# A nanobody against a hibiscus suppressor of RPS4-RLD 1-like protein

Our target is suppressor of RPS4-RLD 1-like isoform X1 from Hibiscus syriacus, possibly just one domain of it.

Here is the target: MLQMLKEDPTNPGSLILRGTAYALQREPEAAIADFTKTIQSKPSAVEAWRRRGRAQATLRKFIETIEDLTAALGFEPDSADILHERDSFFNPSL

And here is our starting binder, a nanobody of 113 residues: DVQLQASGGGSVQAGGSLRLSCVASQNIIRIIFWGWYRQVPGSQRERVALIVKGVAEYAGSVEGRFTISRDNAKNSIYLQMNNLKPEDSAVYYCRATELKSYWGQGTQVTVSS

The predicted pose of the binder on its target:
């Protein structure tokens, strides 16, 4: 999958897959770049916002994490999973 | 809690223009998600236009005719609606998300053929 996506894909689904692979390989900057491209072409891609938020948290960019999860909550305001995820970054010692 | 005030609705002939405004009462917290939605009686609200961390998205039925914009100094968003069609007739609602999601009161848009 990642090797097939080494070229610069334009498809949001492919970018989410490549960004996710970069995050799993502990390359959060590359993951963020792919999720950012996804968001720019399809802002309603809720999973891209969520995954970019997580990748930013691994870089200790907690404000950016909260903003990205808040954007995801704008699309899915009743998602308990997204609410709980965002709340964990208000209180990181939990 | 944030209170949103939507205004600018009215009656116009097809092909006309209107500009909707939405003002938030809270001016301290960064609002991440702004949107305009519309609803006709008996239907669910549908998304019309969003601006999320500076990125705008439009429903296909309004793209090229409607423009969302924000003015952070006035804690406001706008919807410029050009080339209006009778199908655009609806109650328009603004919505904002920061810690929670908030809805404005609706403003009626009526487009006559």
């Amino acid at each position: 999958m990642l090797q097939m996506l080494k070229e610069d894909p334009t498809n949001p689904g492919s970018l989410i897959l490549r960004g996710t692979a970069y995050a799993l390989q502990r390359e959060p900057e590359a993951a963020i770049a792919d999720f950012t491209k996804t968001i720019q072409s399809k802002p309603s891609a809720v999973e891209a916002w969520r995954r970019r938020g997580r990748a930013q948290a691994t870089l200790r960019k907690f404000i950016e994490t909260i903003e990205d999860l808040t954007a995801a909550l704008g699309f899915e305001p009743d998602s308990a999973d997204i609410l709980h995820e965002r709340d964990s970054f208000f209180n990181p010692s939990l | 809690d944030v209170q949103l005030q939507a205004s600018g609705g009215g009656s116009v002939q097809a092909g006309g223009s209107l500009r909707l405004s939405c003002v938030a009462s809270q001016n301290i917290i960064r609002i991440i998600f702004w949107g305009w939605y519309r609803q006709v009686p008996g239907s669910q609200r549908e998304r019309v236009a969003l601006i999320v961390k500076g990125v705008a998205e439009y429903a296909g039925s309004v793209e090229g005719r409607f423009t969302i914009s924000r003015d952070n100094a006035k804690n406001s968003i706008y919807l410029q609606m050009n080339n209006l069609k009778p199908e655009d007739s609806a109650v328009y609602y603004c919505r904002a998300t920061e810690l929670k999601s908030y809805w404005g009161q609706g403003t009626q848009v009526t487009v006559s053929s």

Numbering is sequential along each chain and follows no antibody scheme. Every structure and outcome we discuss is a computer prediction, with nothing measured at the bench.

The site is mostly helical. The target's W49, A71, G74 and F75 form a largely nonpolar patch, bordered by acidic E67 and D68. Its P43 and S44 lie in a loop, and R86 and F90 lie further along the chain. The binder's CDR1 meets the stretch from E67 to F75, CDR2 spans the patch and the loop, and CDR3 reaches G74, R86 and F90. Each variant is made from the running best and compared with it, and all edits are to the binder.

## The nonpolar patch and its borders

We begin with T97V, which is predicted to give a better binder. In CDR3, both threonine and valine rest against the target's G74, and the binder's F33 now also reaches A71. Glycine has no side chain, so it leaves a flat stretch of helix exposed, and trading a hydroxyl for a methyl probably suits that surface. We carry V97 forward.

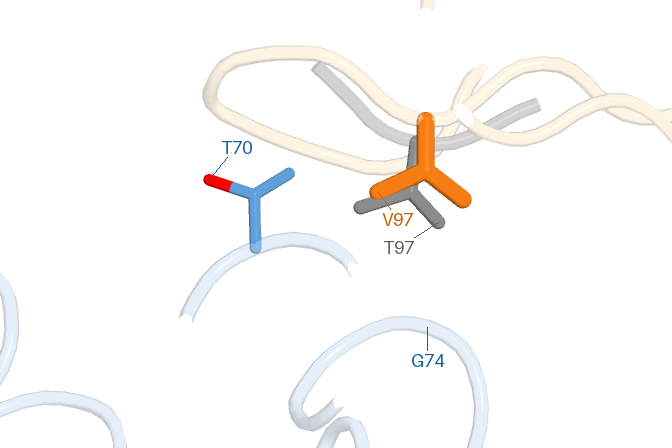
T97V beside the target's T70 and G74, with the old side chain gray, the new one orange and target residues blue. Dashes in these pictures mark polar contacts in a single prediction; the text counts only contacts that most of the models share.

Next we try V52I, V97T and E98R together, and modelled binding drops sharply. In CDR2, I52 meets the target's W49, A71 and F75 as valine did. T97 still touches G74, and R98 keeps the backbone hydrogen bond to R86, although the binder's R95 no longer nestles against G74. Undoing our earlier gain presumably costs something, but the contacts hardly explain so large a fall.

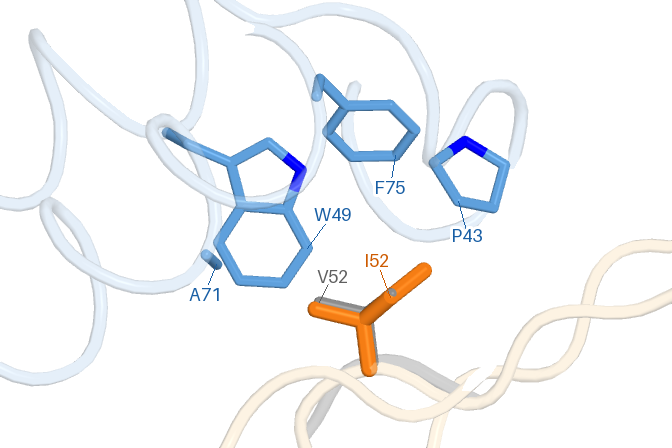
V52I with the target's P43, W49, A71 and F75.

With V55E, the binder is expected to bind more weakly than the running best. Valine at this CDR2 position leans on the target's P43, while glutamate touches both P43 and Q40. So extra contact need not help. A charged group may pay too much for shedding water beside a nonpolar proline ring.

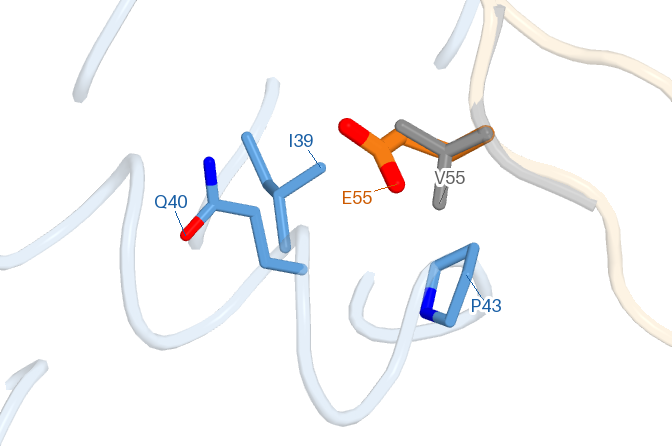
V55E near the target's I39, Q40 and P43.

In the E98G variant, predicted recognition of the target is about the same. This CDR3 residue bonds to the target's R86 through its backbone, which glycine can do too. Elsewhere, the binder's R30 gains a salt bridge to E67, while F33 loses A71 and R95 loses its snug fit against G74. The glutamate side chain seems dispensable, but without a gain we keep it.

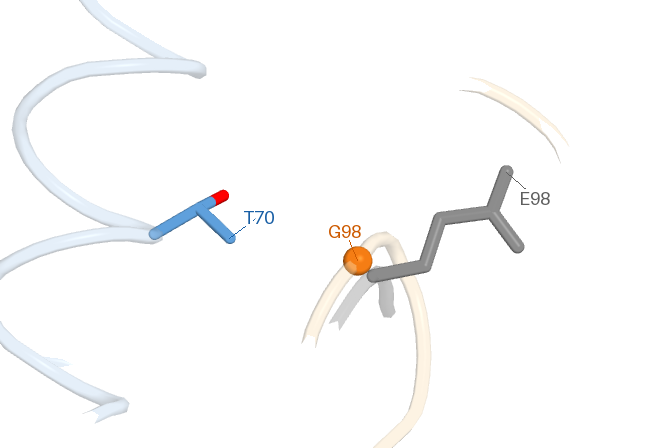
E98G beside the target's T70.

The combination of I32G, L50M and E57T is predicted to leave a far poorer binder, with no reliable placement on the target. Before, I32 in CDR1 covered the target's E67, T70 and A71. In CDR2, L50 touched F75, and E57 touched P43 and hydrogen-bonded to S44. Removing the whole isoleucine side chain is a plausible cause, though we cannot separate the edits.

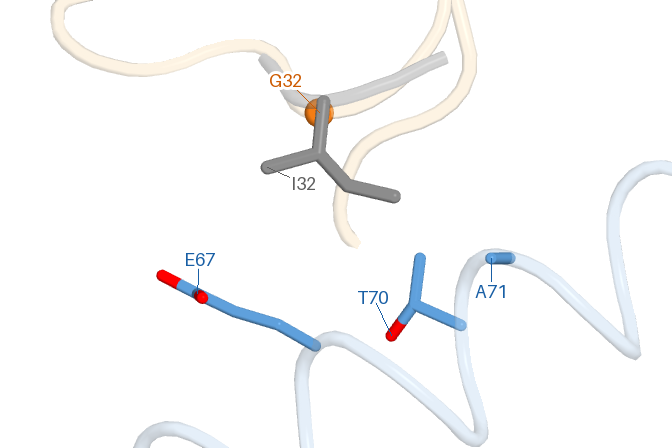
I32G with the target's E67, T70 and A71, the variant laid onto the earlier design's pose.

We try F33W, K53Y and L99P, and computed binding falls steeply, leaving the pose uncertain. F33 in CDR1 lay across the target's A71, G74 and F75. K53 in CDR2 formed salt bridges with E67 and D68, and L99 in CDR3 touched F90 and bonded through its backbone to R86. Tryptophan adds bulk, tyrosine removes a charge, and proline lacks a backbone NH. Any of these could matter.

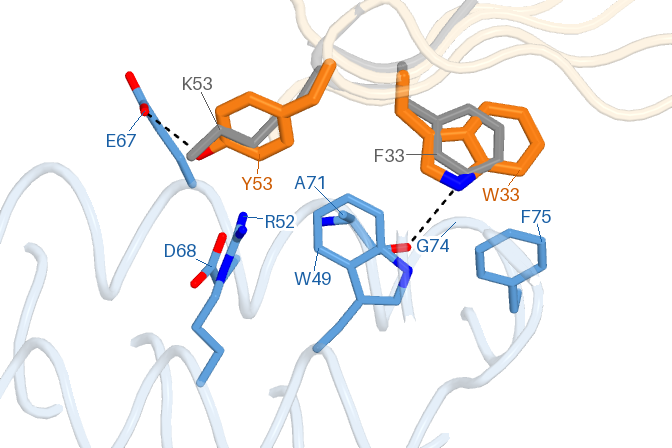
K53Y and F33W with the target's W49, R52, E67, D68, A71, G74 and F75.

With F33V, E57D and L99I, we get weaker predicted binding. V33 reaches only the target's G74, giving up A71 and F75. D57 loses the bond to S44 but touches P43 and F75, and I99 keeps leucine's contacts. The binder's R95 and V97 both leave G74, with V97 shifting to T70 and Y37 taking up a hydrogen bond to the G74 backbone. Losing the aromatic ring may unsettle this area, although it is not the only change.

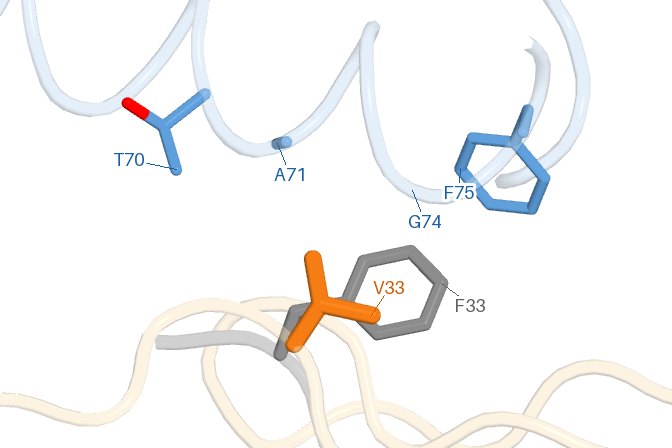
F33V with the target's T70, A71, G74 and F75.

V52D on its own makes predicted recognition far poorer, and no dependable pose emerges. Valine sat among the target's W49, A71 and F75. Aspartate is similar in size, but it would bury a charge among nonpolar groups, which likely explains the loss.

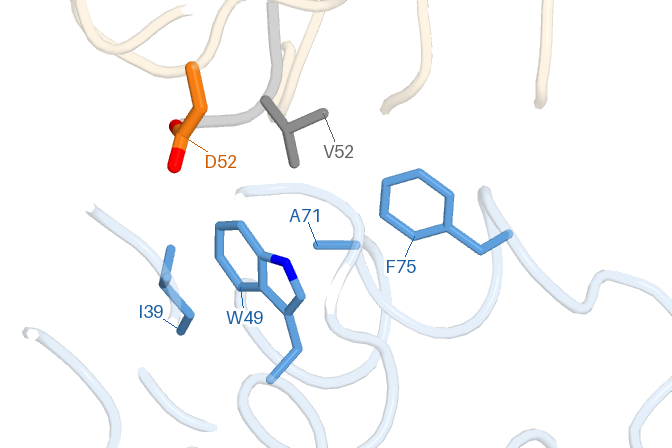
V52D with the target's I39, W49, A71 and F75.

I32F is predicted to leave a poorer binder. Like isoleucine, phenylalanine meets the target's E67, T70 and A71, and the binder's E57 gains a hydrogen bond to the S44 backbone. But V52 loses A71 and F75, and E98 loses its bond to R86. The larger ring seems to keep its own contacts by nudging the rest of the binder out of place.

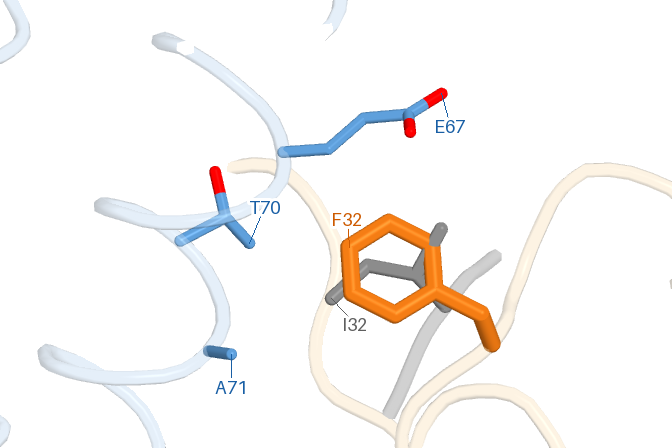
I32F against the target's E67, T70 and A71.

## The P43 loop and the CDR3 edge

We try A56P with E57D in CDR2, and modelled binding rises. Position 56 only grazes the target's P43, before and after. D57 stays against P43 but gives up the hydrogen bond to S44, so the contacts do not explain the gain. Proline might stiffen the loop, or the shorter acid might fit better. Both edits go forward.

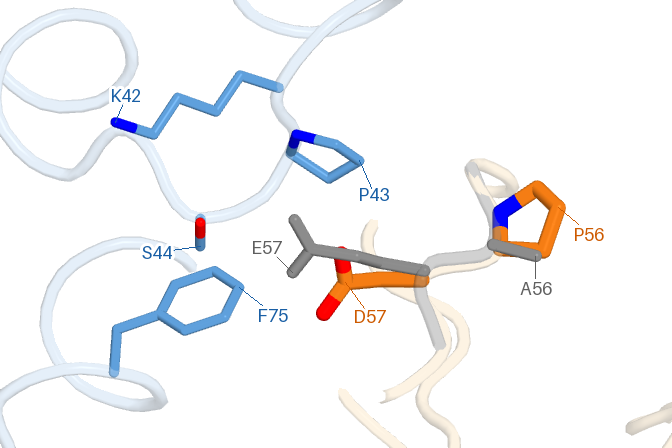
E57D and A56P with the target's K42, P43, S44 and F75.

With I29L, E98G and L99R, the binder is expected to bind far more weakly, and its position cannot be trusted. I29 in CDR1 had no lasting contact with the target. E98 and L99 both held R86 through their backbones, and L99 also touched F90. Since E98G alone made little difference earlier, suspicion falls on the other edits or on the combination.

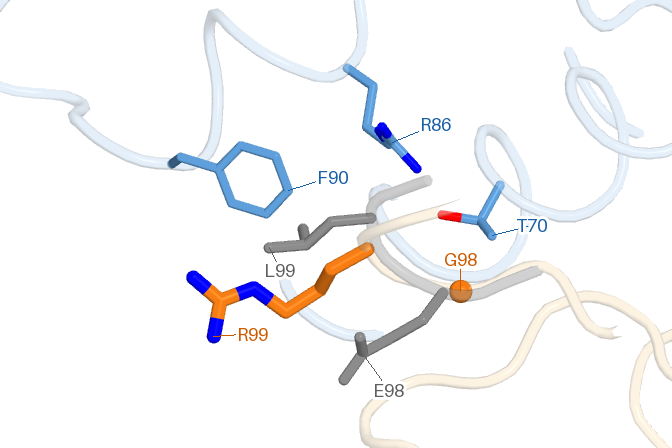
L99R and E98G with the target's T70, R86 and F90, the variant laid onto the earlier design's pose.

In the variant with W34M, V55L and L99R, predicted recognition is better. Position 34 in CDR1 makes no consistent target contact either way. L55 keeps the target's P43 and extends to I39, a nonpolar match that may account for the gain, though no edit is isolated. R99 preserves the backbone bond to R86 and the contact with F90, probably using its hydrocarbon stem. So arginine can be accommodated here, and is unlikely to explain the previous loss by itself. We carry all three edits forward.

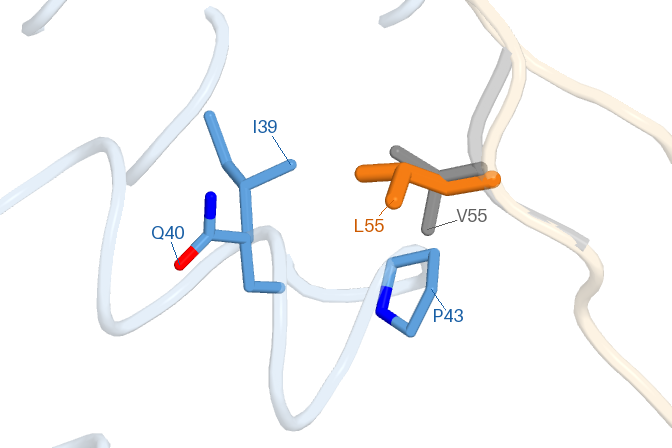
V55L with the target's I39, Q40 and P43.

## The acidic rim and the CDR2 face

I32E with E98L is predicted to leave a far poorer binder. E32 loses the target's T70 and A71 and sits close to E67, setting one negative charge against another. L98 retains the backbone bond to R86. Repulsion and lost packing at position 32 are the likelier explanation.

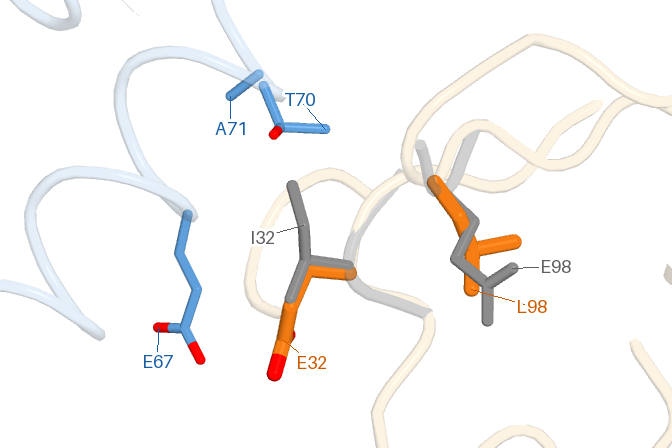
I32E and E98L with the target's E67, T70 and A71.

We try the reversal P56A, and modelled binding holds about steady. Either residue just brushes the target's P43. Proline therefore seems to add little here, which suggests that E57D supplied the earlier gain, although the binder has changed since then. P56 stays.

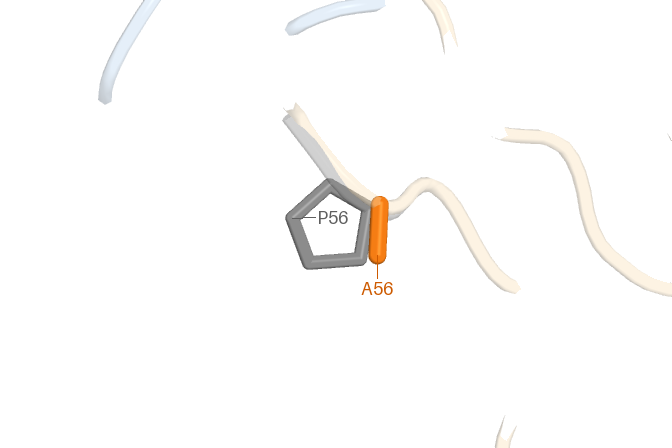
P56A, with no target residue close enough to be drawn.

With I32M, L50F and E98Q, predicted binding is far weaker than for the running best. M32 touches the target's E67 but loses T70 and A71. F50 still meets F75, now joined by the binder's framework R47, and Q98 keeps the backbone bond. Meanwhile F33 slips off A71, and V97 off G74. Flexible methionine may fill isoleucine's place poorly, or the new ring at 50 may crowd the interface.

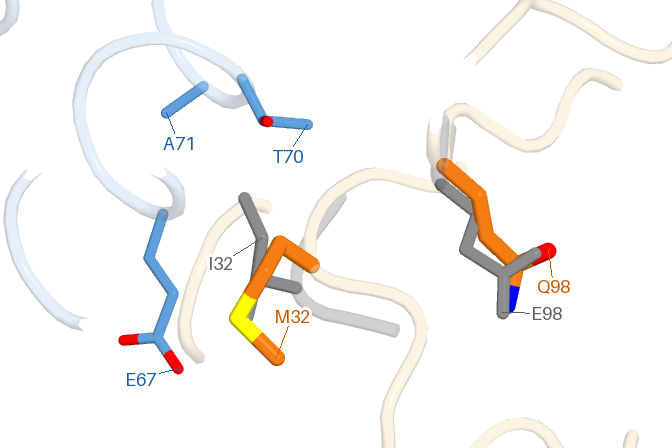
I32M and E98Q with the target's E67, T70 and A71.

In the variant with K53L and P56I, predicted recognition is essentially intact. Leucine keeps lysine's contact with the target's W49 and E67. It gives up the salt bridges to E67 and D68, but also removes a positive charge near the target's R52, and these effects may cancel. I56 merely skims P43, as proline did. We adopt neither edit.

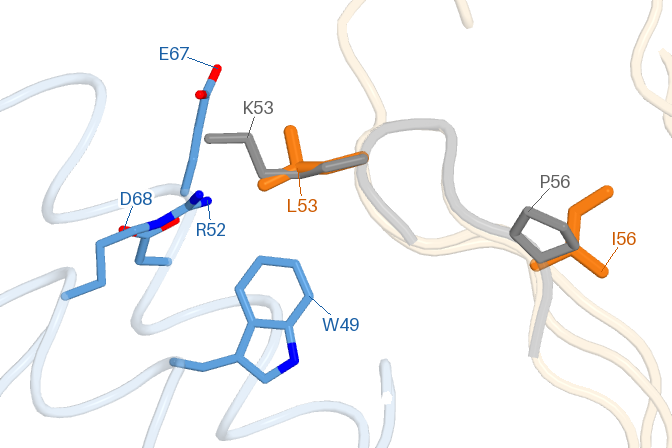
K53L and P56I with the target's W49, R52, E67 and D68.

D57I is predicted to give a poorer binder. Isoleucine keeps the target's P43 and adds F75, which the binder's R47 also reaches, but V52 loses its hold on that ring. A bulkier, branched residue at 57 may displace a more useful contact. Adding nonpolar surface does not automatically pay.

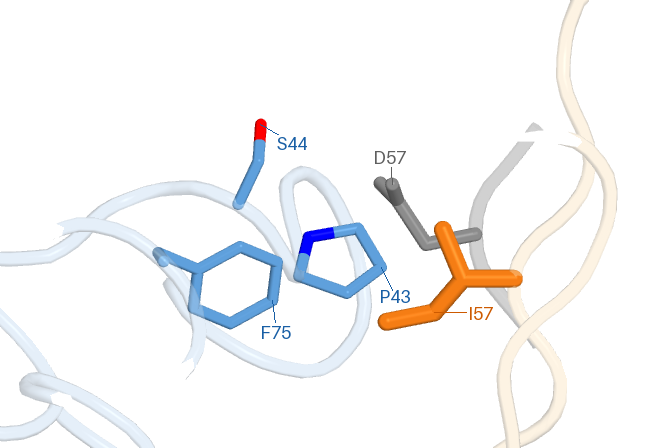
D57I with the target's P43, S44 and F75.

We try V52Y, and computed binding plunges, with no convincing pose. Valine fitted between the target's W49, A71 and F75. Tyrosine is probably too large for that space, even with aromatic neighbours on offer.

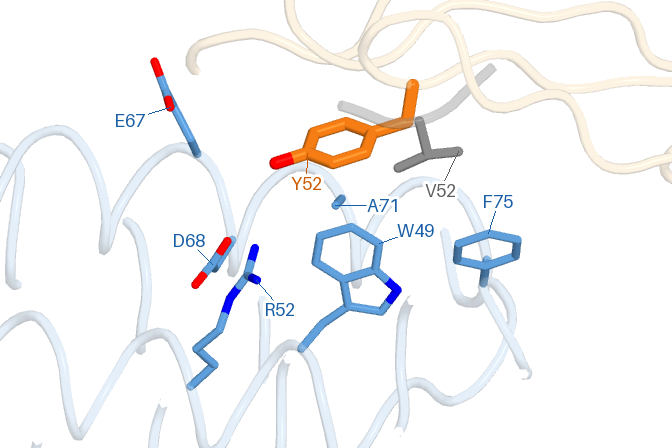
V52Y with the target's W49, R52, E67, D68, A71 and F75.

With V52T and D57Q, the binder is expected to bind far more weakly, and its placement is unresolved. Threonine has nearly valine's shape but would bring a hydroxyl into the target's W49, A71 and F75 patch. Glutamine lengthens and neutralizes the side chain that touched P43. Polarity at 52 would fit the aspartate result, but D57Q may share the responsibility.

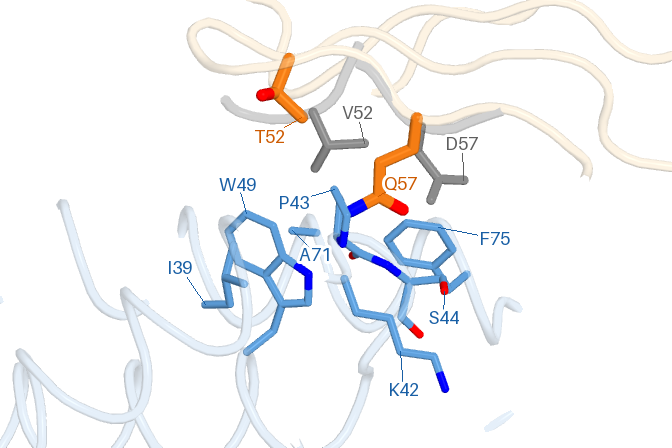
V52T and D57Q with the target's I39, K42, P43, S44, W49, A71 and F75, the variant laid onto the earlier design's pose.

## What this target wants

The best design overall carries W34M, V55L, A56P, E57D, T97V and L99R. It is predicted to bind far better than the start, and its modelled interface is confident.

Here is its sequence: DVQLQASGGGSVQAGGSLRLSCVASQNIIRIIFMGWYRQVPGSQRERVALIVKGLPDYAGSVEGRFTISRDNAKNSIYLQMNNLKPEDSAVYYCRAVERKSYWGQGTQVTVSS

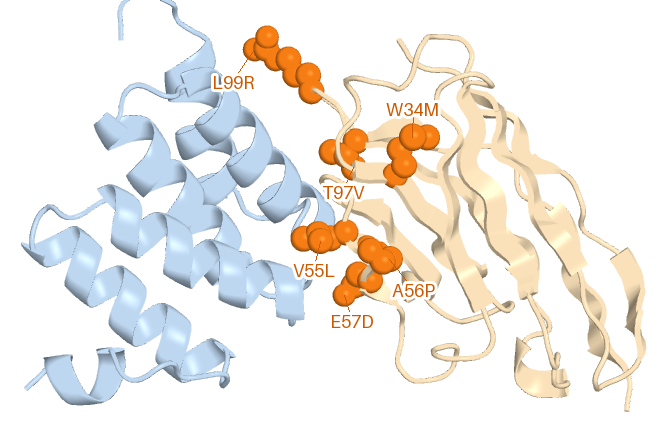
The whole final complex, with the target pale blue, the binder pale orange and side chains that differ from the start as orange spheres.

The predictions favor closely fitted nonpolar side chains at the centre. The binder's V52 sits among the target's W49, A71 and F75, and I32 covers E67, T70 and A71. Every variant altering either position fares worse, though often with other edits present. F33 and L50 complete the cover over F75, with less direct evidence for each. Against G74, the predictions prefer valine to threonine at 97, alongside R95 and its hydrogen bond to the target's backbone.

At the target's P43 loop, they favor a nonpolar residue at 55, with leucine reaching I39, and a short aspartate at 57. Position 56 is permissive, and 53 appears to accept leucine in place of lysine. Positions 98 and 99 hold the target's R86 through their backbones, with leucine or arginine at 99 lying against F90.

What the predictions advise against is charge or a large ring at 52, an acid or a ring at 32, glutamate at 55, and isoleucine at 57. On this target, a new contact seems worth little if it disturbs the fit over A71, G74 and F75.